# Fitting a helical minibinder to a DinB family protein

A protein surface that mixes aromatic, aliphatic and charged side chains poses two problems at once. A binder must fit closely enough to displace water from the nonpolar groups, and it must leave each polar group with either a partner or access to solvent. The target here, a DinB family protein from Bacteroidota, presents such a surface, built mostly from helices.

Target sequence: MIEQKTSVKAELLSSMFEFQGKIFDNAFENLTEELALKCPSEHSNHSNWLLGHILHSRYMLANMLGDGTINPFGEIYWKSIENGDYPTINEISKSFAKAGRELKEKLLGTSDAELEAKPAPDKPALIDIVSFFLYHEAYHLGQLGYARKIIGLEAMKSH

The binder has 70 residues, with two helices joined by a loop.

Starting sequence: MSEEKREMLREFEEFMEELIIDLGSYAYKILKKKGVSDEEADEFIEDFKRMLREKEREHIRMALEGKIPF

Predicted structure:
Amino acid sequence: MIEQKTSVKAELLSSMFEFQGKIFDNAFENLTEELALKCPSEHSNHSNWLLGHILHSRYMLANMLGDGTINPFGEIYWKSIENGDYPTINEISKSFAKAGRELKEKLLGTSDAELEAKPAPDKPALIDIVSFFLYHEAYHLGQLGYARKIIGLEAMKSH
Amino acid sequence: MSEEKREMLREFEEFMEELIIDLGSYAYKILKKKGVSDEEADEFIEDFKRMLREKEREHIRMALEGKIPF
Repeated sequence: MIEQKTSVKAELLSSMFEFQGKIFDNAFENLTEELALKCPSEHSNHSNWLLGHILHSRYMLANMLGDGTINPFGEIYWKSIENGDYPTINEISKSFAKAGRELKEKLLGTSDAELEAKPAPDKPALIDIVSFFLYHEAYHLGQLGYARKIIGLEAMKSH
Repeated sequence: MSEEKREMLREFEEFMEELIIDLGSYAYKILKKKGVSDEEADEFIEDFKRMLREKEREHIRMALEGKIPF
């Protein structure tokens, strides 16, 4: 019997997503449903969309690591959306907690061999894809911090 | 590019740099707790931060070129 210990790389990546998840949770401070739908400028996405888009990306990554995770909002947050009914940020927050637990579980179950695997020589390794999702989330957290400041809220905190 | 957009990008870059530094510090603590040598931890963290900064730079370039919204 060979018991594979959890990959250090997987633990690191999972911990980084948890760290950013705390930043995500802090973004709700004083954010009302009405404020969440206010565009900071005519060319910027509102906070509701940014929150939902971050959530969507977590579901997408979780599904890449192990099929079966269901995004309750479908494709609403995958494309730029100008109008229509958006889920509430309260619904997003509840779903994000679930998505975060599922992503953590799947990351911690991913071996070094799986992380280093390439589906083809000219395709990125899985770890490069996971790292891109981490960057993508950080990028949108930055946009969210800016959106909060423009609509009159305090700057977003990392703690 | 408008003055408003230029100021927005500067604030975004400052937030991202703080976040990248914080992620690096947090990751270093975890790597040390797992017994990774100082040299290996430093190398991984610098490579990781470099990758994040490269992606940020590319995204800002595309936004400035009008290919994606900010």

Each step makes one mutation in the parent, the best design so far, and compares the variant with it. All structures and binding effects are computed estimates that no experiment has tested.

## Step 1: Y26H

Predicted binding holds about level with Y26H, in the binder's first helix. The starting design cannot be placed reliably on the target, so the tyrosine's partners are unknown. The smaller histidine ring lies against target S15 and hydrogen bonds to it, with no evident net benefit. The parent keeps Y26.

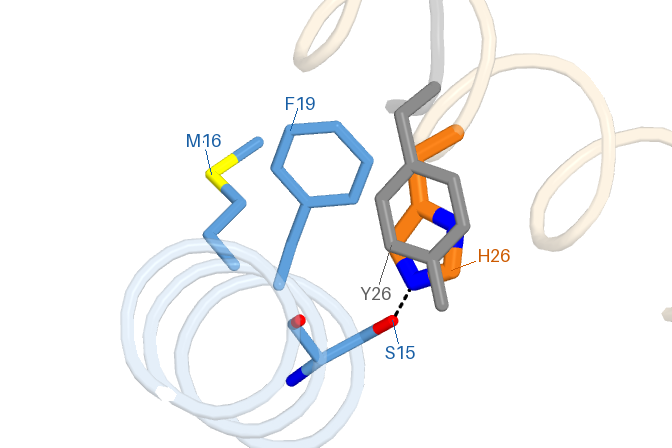
Y26H, with the old side chain in gray, the new one in orange, and target S15, M16 and F19 in blue. The close-ups each come from a single predicted structure, whose polar contacts are dashed; some don't hold up in repeat predictions, and the text doesn't count them.

## Step 2: M8I

Variant M8I shows a loss in computed affinity. Neither side chain has contacts that can be trusted, because the binding geometry is uncertain. Isoleucine branches at its β-carbon and generally suits a helix less well than methionine, which may matter at this position early in the first helix. M8 stays.

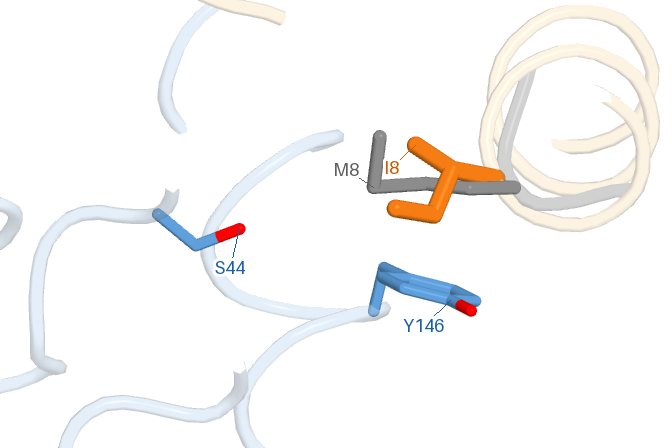
M8I, shown with target S44 and Y146.

## Step 3: L23W

Carrying L23W, the binder is predicted to interact with the target about as strongly as the parent does. Tryptophan adds a broad aromatic face to the first helix, but the complex is poorly defined both before and after. Extra nonpolar area at this position does not settle it, and the mutation is set aside.

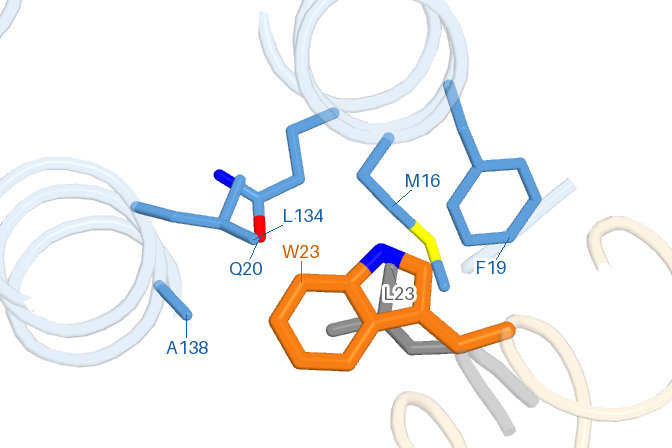
L23W, shown with target M16, F19, Q20, L134 and A138.

## Step 4: K34M

Modeled binding worsens with K34M. The mutation removes a positive charge at the end of the first helix while keeping a long, flexible chain. With no dependable arrangement of the two proteins, the loss cannot be traced to a contact. K34 is retained.

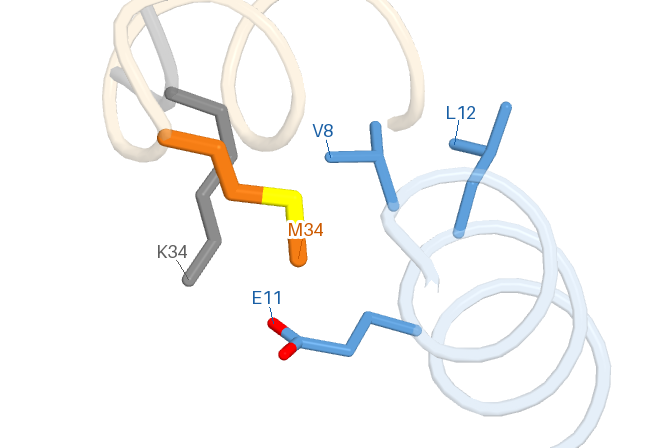
K34M, shown with target V8, E11 and L12.

## Step 5: F12L

Variant F12L brings a gain in predicted affinity. The binder now takes a defined position, with L12 of its first helix resting on target Y139 and G142. Glycine has no side chain, so it leaves a shallow hollow on a helix surface. Leucine plausibly fits beside the tyrosine there more easily than a larger, rigid phenyl ring. The F12L variant becomes the parent.

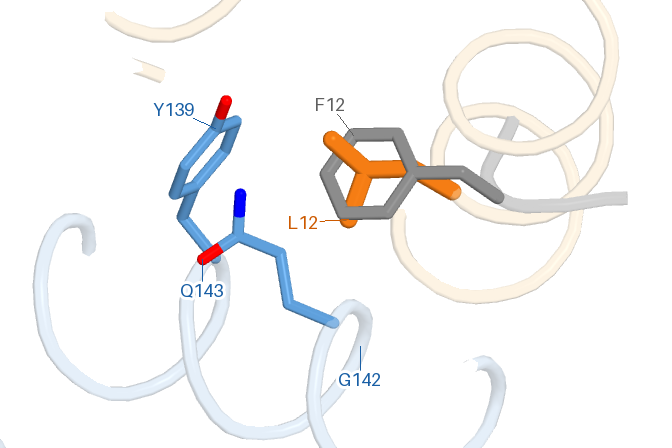
F12L, shown with target Y139, G142 and Q143.

## Step 6: H59R

With H59R in its second helix, the binder roughly matches the parent in expected binding strength. Histidine contacts target Y135 and Y139 and hydrogen bonds to Y135. Arginine still touches both tyrosines but gives up the hydrogen bond, while binder F15 gains contact with target I23 and M156. These changes may offset one another. The parent keeps H59.

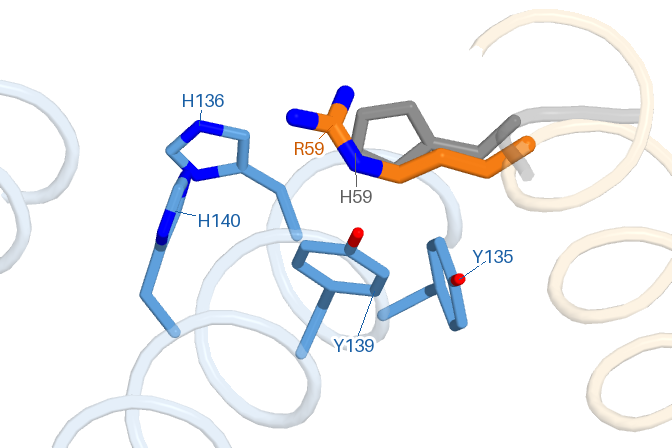
H59R, shown with target Y135, H136, Y139 and H140.

## Step 7: M51W

Predicted binding improves greatly with M51W. Methionine at this second-helix position touches target S131, whereas tryptophan reaches both S131 and F132, and binder K55 loses its own contact with F132. The wide, rigid indole probably covers this stretch of target helix more fully than a slender methionine can. M51W joins F12L in the parent.

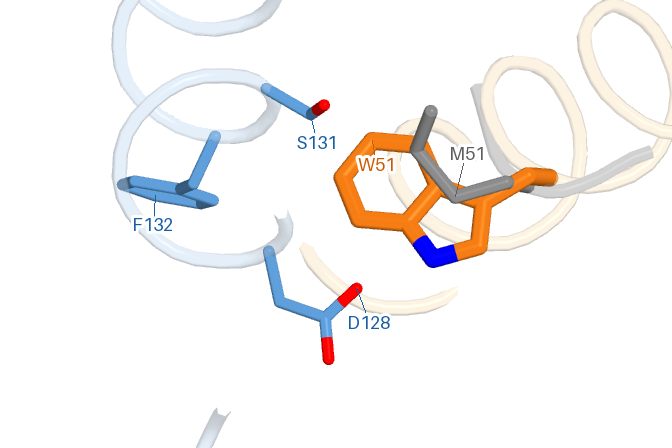
M51W, shown with target D128, S131 and F132.

## Step 8: F15Y

Variant F15Y suffers a large loss in computed affinity. From the first helix, phenylalanine lies against target L141, G142 and M156. Tyrosine keeps the first two but loses M156, and binder E7, L19 and L31 separate from target Y146, Q20 and L12, respectively. The only added group is a hydroxyl, which needs both room and a polar partner, and this nonpolar patch seems to offer neither. F15 stays.

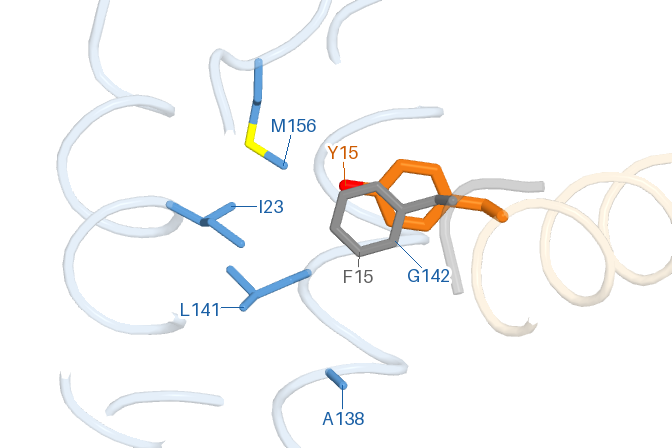
F15Y, shown with target I23, A138, L141, G142 and M156.

## Step 9: E56V

Carrying E56V, the binder forms a much weaker modeled interaction than the parent. Glutamate in the second helix leans on target Y135, which valine only grazes. Binder E7 loses target Y146, although terminal binder F70 gains contact with target Q143 and a backbone hydrogen bond to target Y139. A wholly nonpolar side chain may be unwelcome here, but the contacts do not explain the size of the loss. The mutation is discarded.

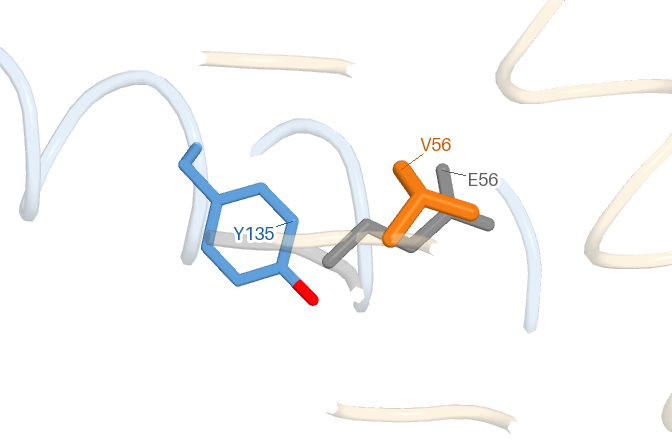
E56V, shown with target Y135.

## Step 10: E56T

Computed binding improves with E56T. Threonine, like valine, only brushes target Y135, so direct contact is an unlikely cause. Across the interface, binder L23 meets target Q20, and binder Y26 gains packing and a hydrogen bond with target E18. In exchange, binder I30 and F44 leave target L12, and binder W51 leaves target F132.

Threonine and valine have nearly the same shape, and both remove the charge. Their opposite outcomes therefore point to the hydroxyl, which may keep this position hydrated while the binder settles differently. E56T is carried forward with F12L and M51W.

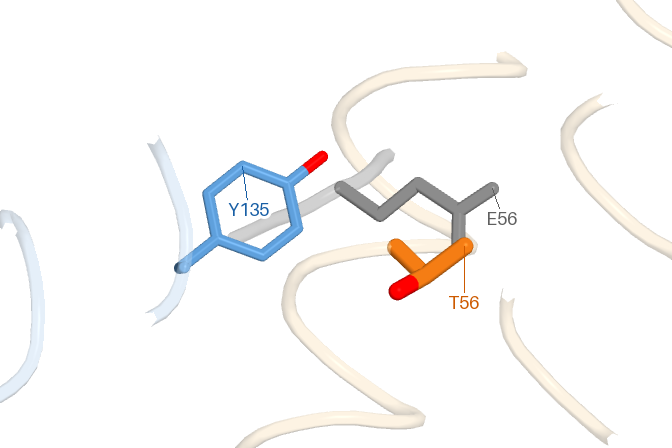
E56T, shown with target Y135.

## Step 11: L9G

Variant L9G shows a steep fall in predicted affinity. Leucine makes only glancing contact with target Y139, and glycine makes no lasting contact at all. Binder K55 and F70 gain backbone hydrogen bonds to target Y135 and Q143, but binder L23 and Y26 lose target Q20 and E18. Glycine favors a flexible backbone, so the cost may come from loosening the first helix. L9 is retained.

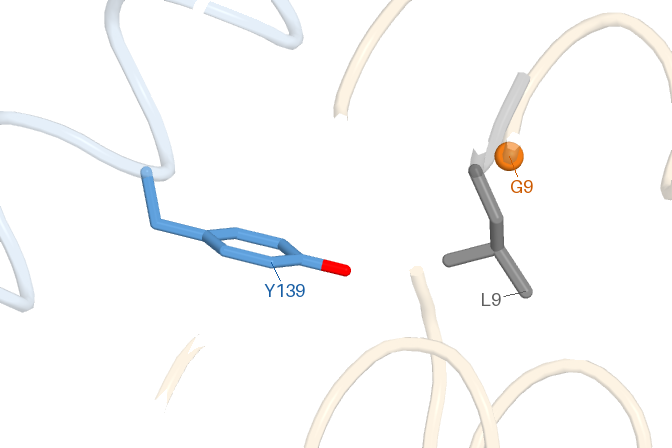
L9G, shown with target Y139.

## Step 12: K55L

With K55L, the binder is expected to hold the target far more weakly than the parent does. Both side chains reach from the second helix to target Y135. The differences lie elsewhere: binder F44 regains target L12, while binder L23 and Y26 lose target Q20 and E18. Lysine can lay its methylene groups along a ring and leave its charge in water, which the shorter, branched leucine may be unable to replace. K55 stays.

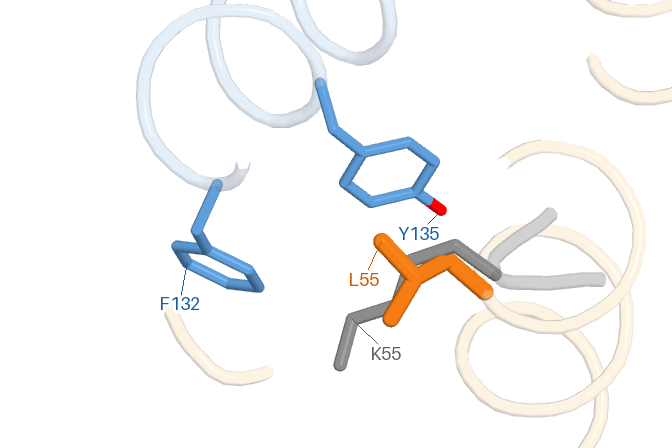
K55L, shown with target F132 and Y135.

## Step 13: F15Y in the T56 background

Predicted binding worsens sharply when F15Y is made in the current parent. Tyrosine again keeps target L141 and G142 but loses M156. Binder Y26 also parts from target E18 and K22, while binder F44 picks up target L12. The same local loss in two backgrounds strengthens the inference that the hydroxyl is at fault, and F15 is kept.

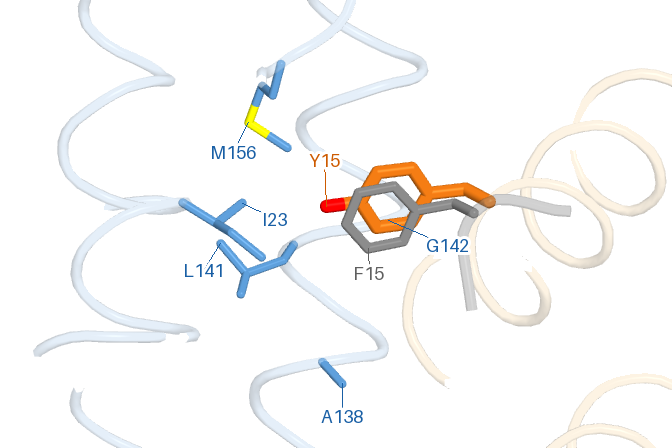
F15Y in the T56 background, shown with target I23, A138, L141, G142 and M156.

## Step 14: E7Y

Variant E7Y gives a large loss in modeled affinity. Glutamate, early in the first helix, just reaches target Y146, and tyrosine finds no steady partner. Binder L23 and Y26 lose target Q20 and E18, although binder F44 gains target L12 and binder K55 gains a backbone hydrogen bond to target Y135. The lost negative charge may matter, but so faint a local contact leaves the cause unclear. E7 remains.

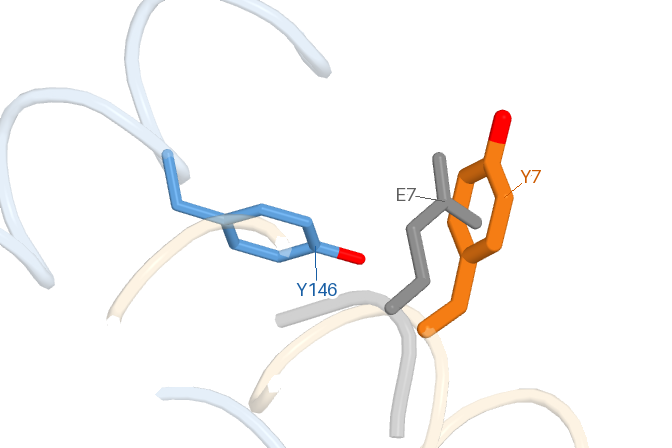
E7Y, shown with target Y146.

## Step 15: V36L

Carrying V36L in the loop between its helices, the binder forms a far weaker predicted interaction than the parent. Valine sits against target V8, whereas leucine, despite its greater length, keeps no consistent hold on the target. Binder A27 gains target L12, and binder L23 and Y26 again lose target Q20 and E18. The loop may need the compact shape of valine to lie against the surface. V36 stays.

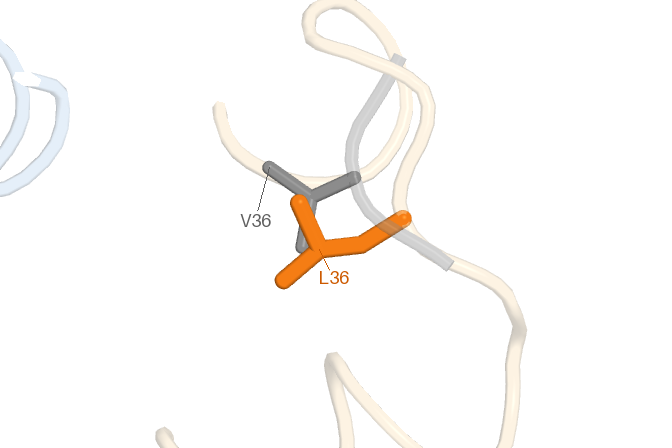
V36L, with the old binder superimposed on the new pose.

## Step 16: Y26R

Computed binding worsens with Y26R. Tyrosine spans target S15, E18, F19 and K22 and hydrogen bonds to E18. Arginine keeps S15 and F19 and hydrogen bonds to the side chain and backbone of S15, but it loses E18 and brings a positive charge close to target K22. Packing also shifts nearby: binder L23 and A27 lose target Q20 and M16, and binder I30 moves from target S15 to E11 and L12.

Charge repulsion and loss of the ring are plausible causes. Both agree with step 1, where the aromatic, mostly neutral histidine is tolerated, albeit in a different parent. Y26 is retained.

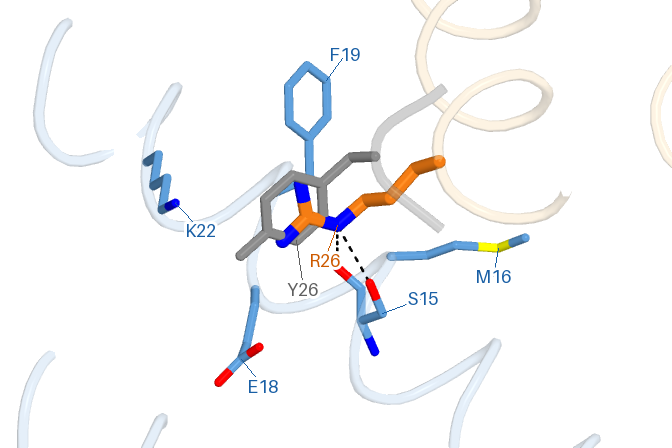
Y26R, shown with target S15, M16, E18, F19 and K22.

## The resulting design

The best design carries F12L, M51W and E56T. It is predicted to bind far better than the starting sequence, and its interface is modeled with confidence.

Final sequence: MSEEKREMLRELEEFMEELIIDLGSYAYKILKKKGVSDEEADEFIEDFKRWLREKTREHIRMALEGKIPF

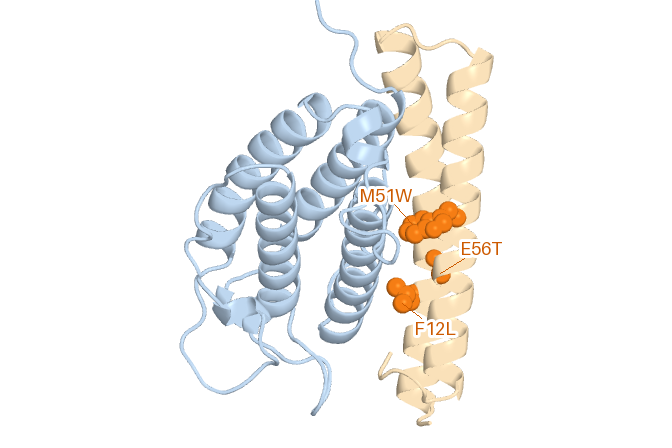
The whole complex, with the target in pale blue, the binder in pale orange, and the F12L, M51W and E56T side chains as orange spheres.

## What this target wants from a binder

The predictions favor closely fitted nonpolar side chains around target G142: leucine at binder position 12, next to target Y139, and phenylalanine at 15, against target L141 and M156. On the second helix they favor tryptophan at 51, which in the final model covers target S131 and Y135. Binder M16, L52, K55 and H59 also gather around target Y135, and binder F48 bridges target L13, M16, S131 and L134.

Along the target's first helix, the models favor an uncharged aromatic residue at binder position 26, where tyrosine hydrogen bonds to target E18, and a compact valine at 36 against target V8. Polar groups complete the interface, with binder E11 forming a salt bridge to target K149 and binder E4 and D22 hydrogen bonding to target S41 and S158, although none of these three is varied here. At binder position 56, small, polar threonine is preferred to glutamate and to valine.

The predictions argue against a hydroxyl on the ring at binder position 15, arginine at 26 near target K22, and leucine at 36 or 55. They also disfavor glycine at 9 and tyrosine at 7, so even a position that scarcely meets the target cannot be assumed free to change.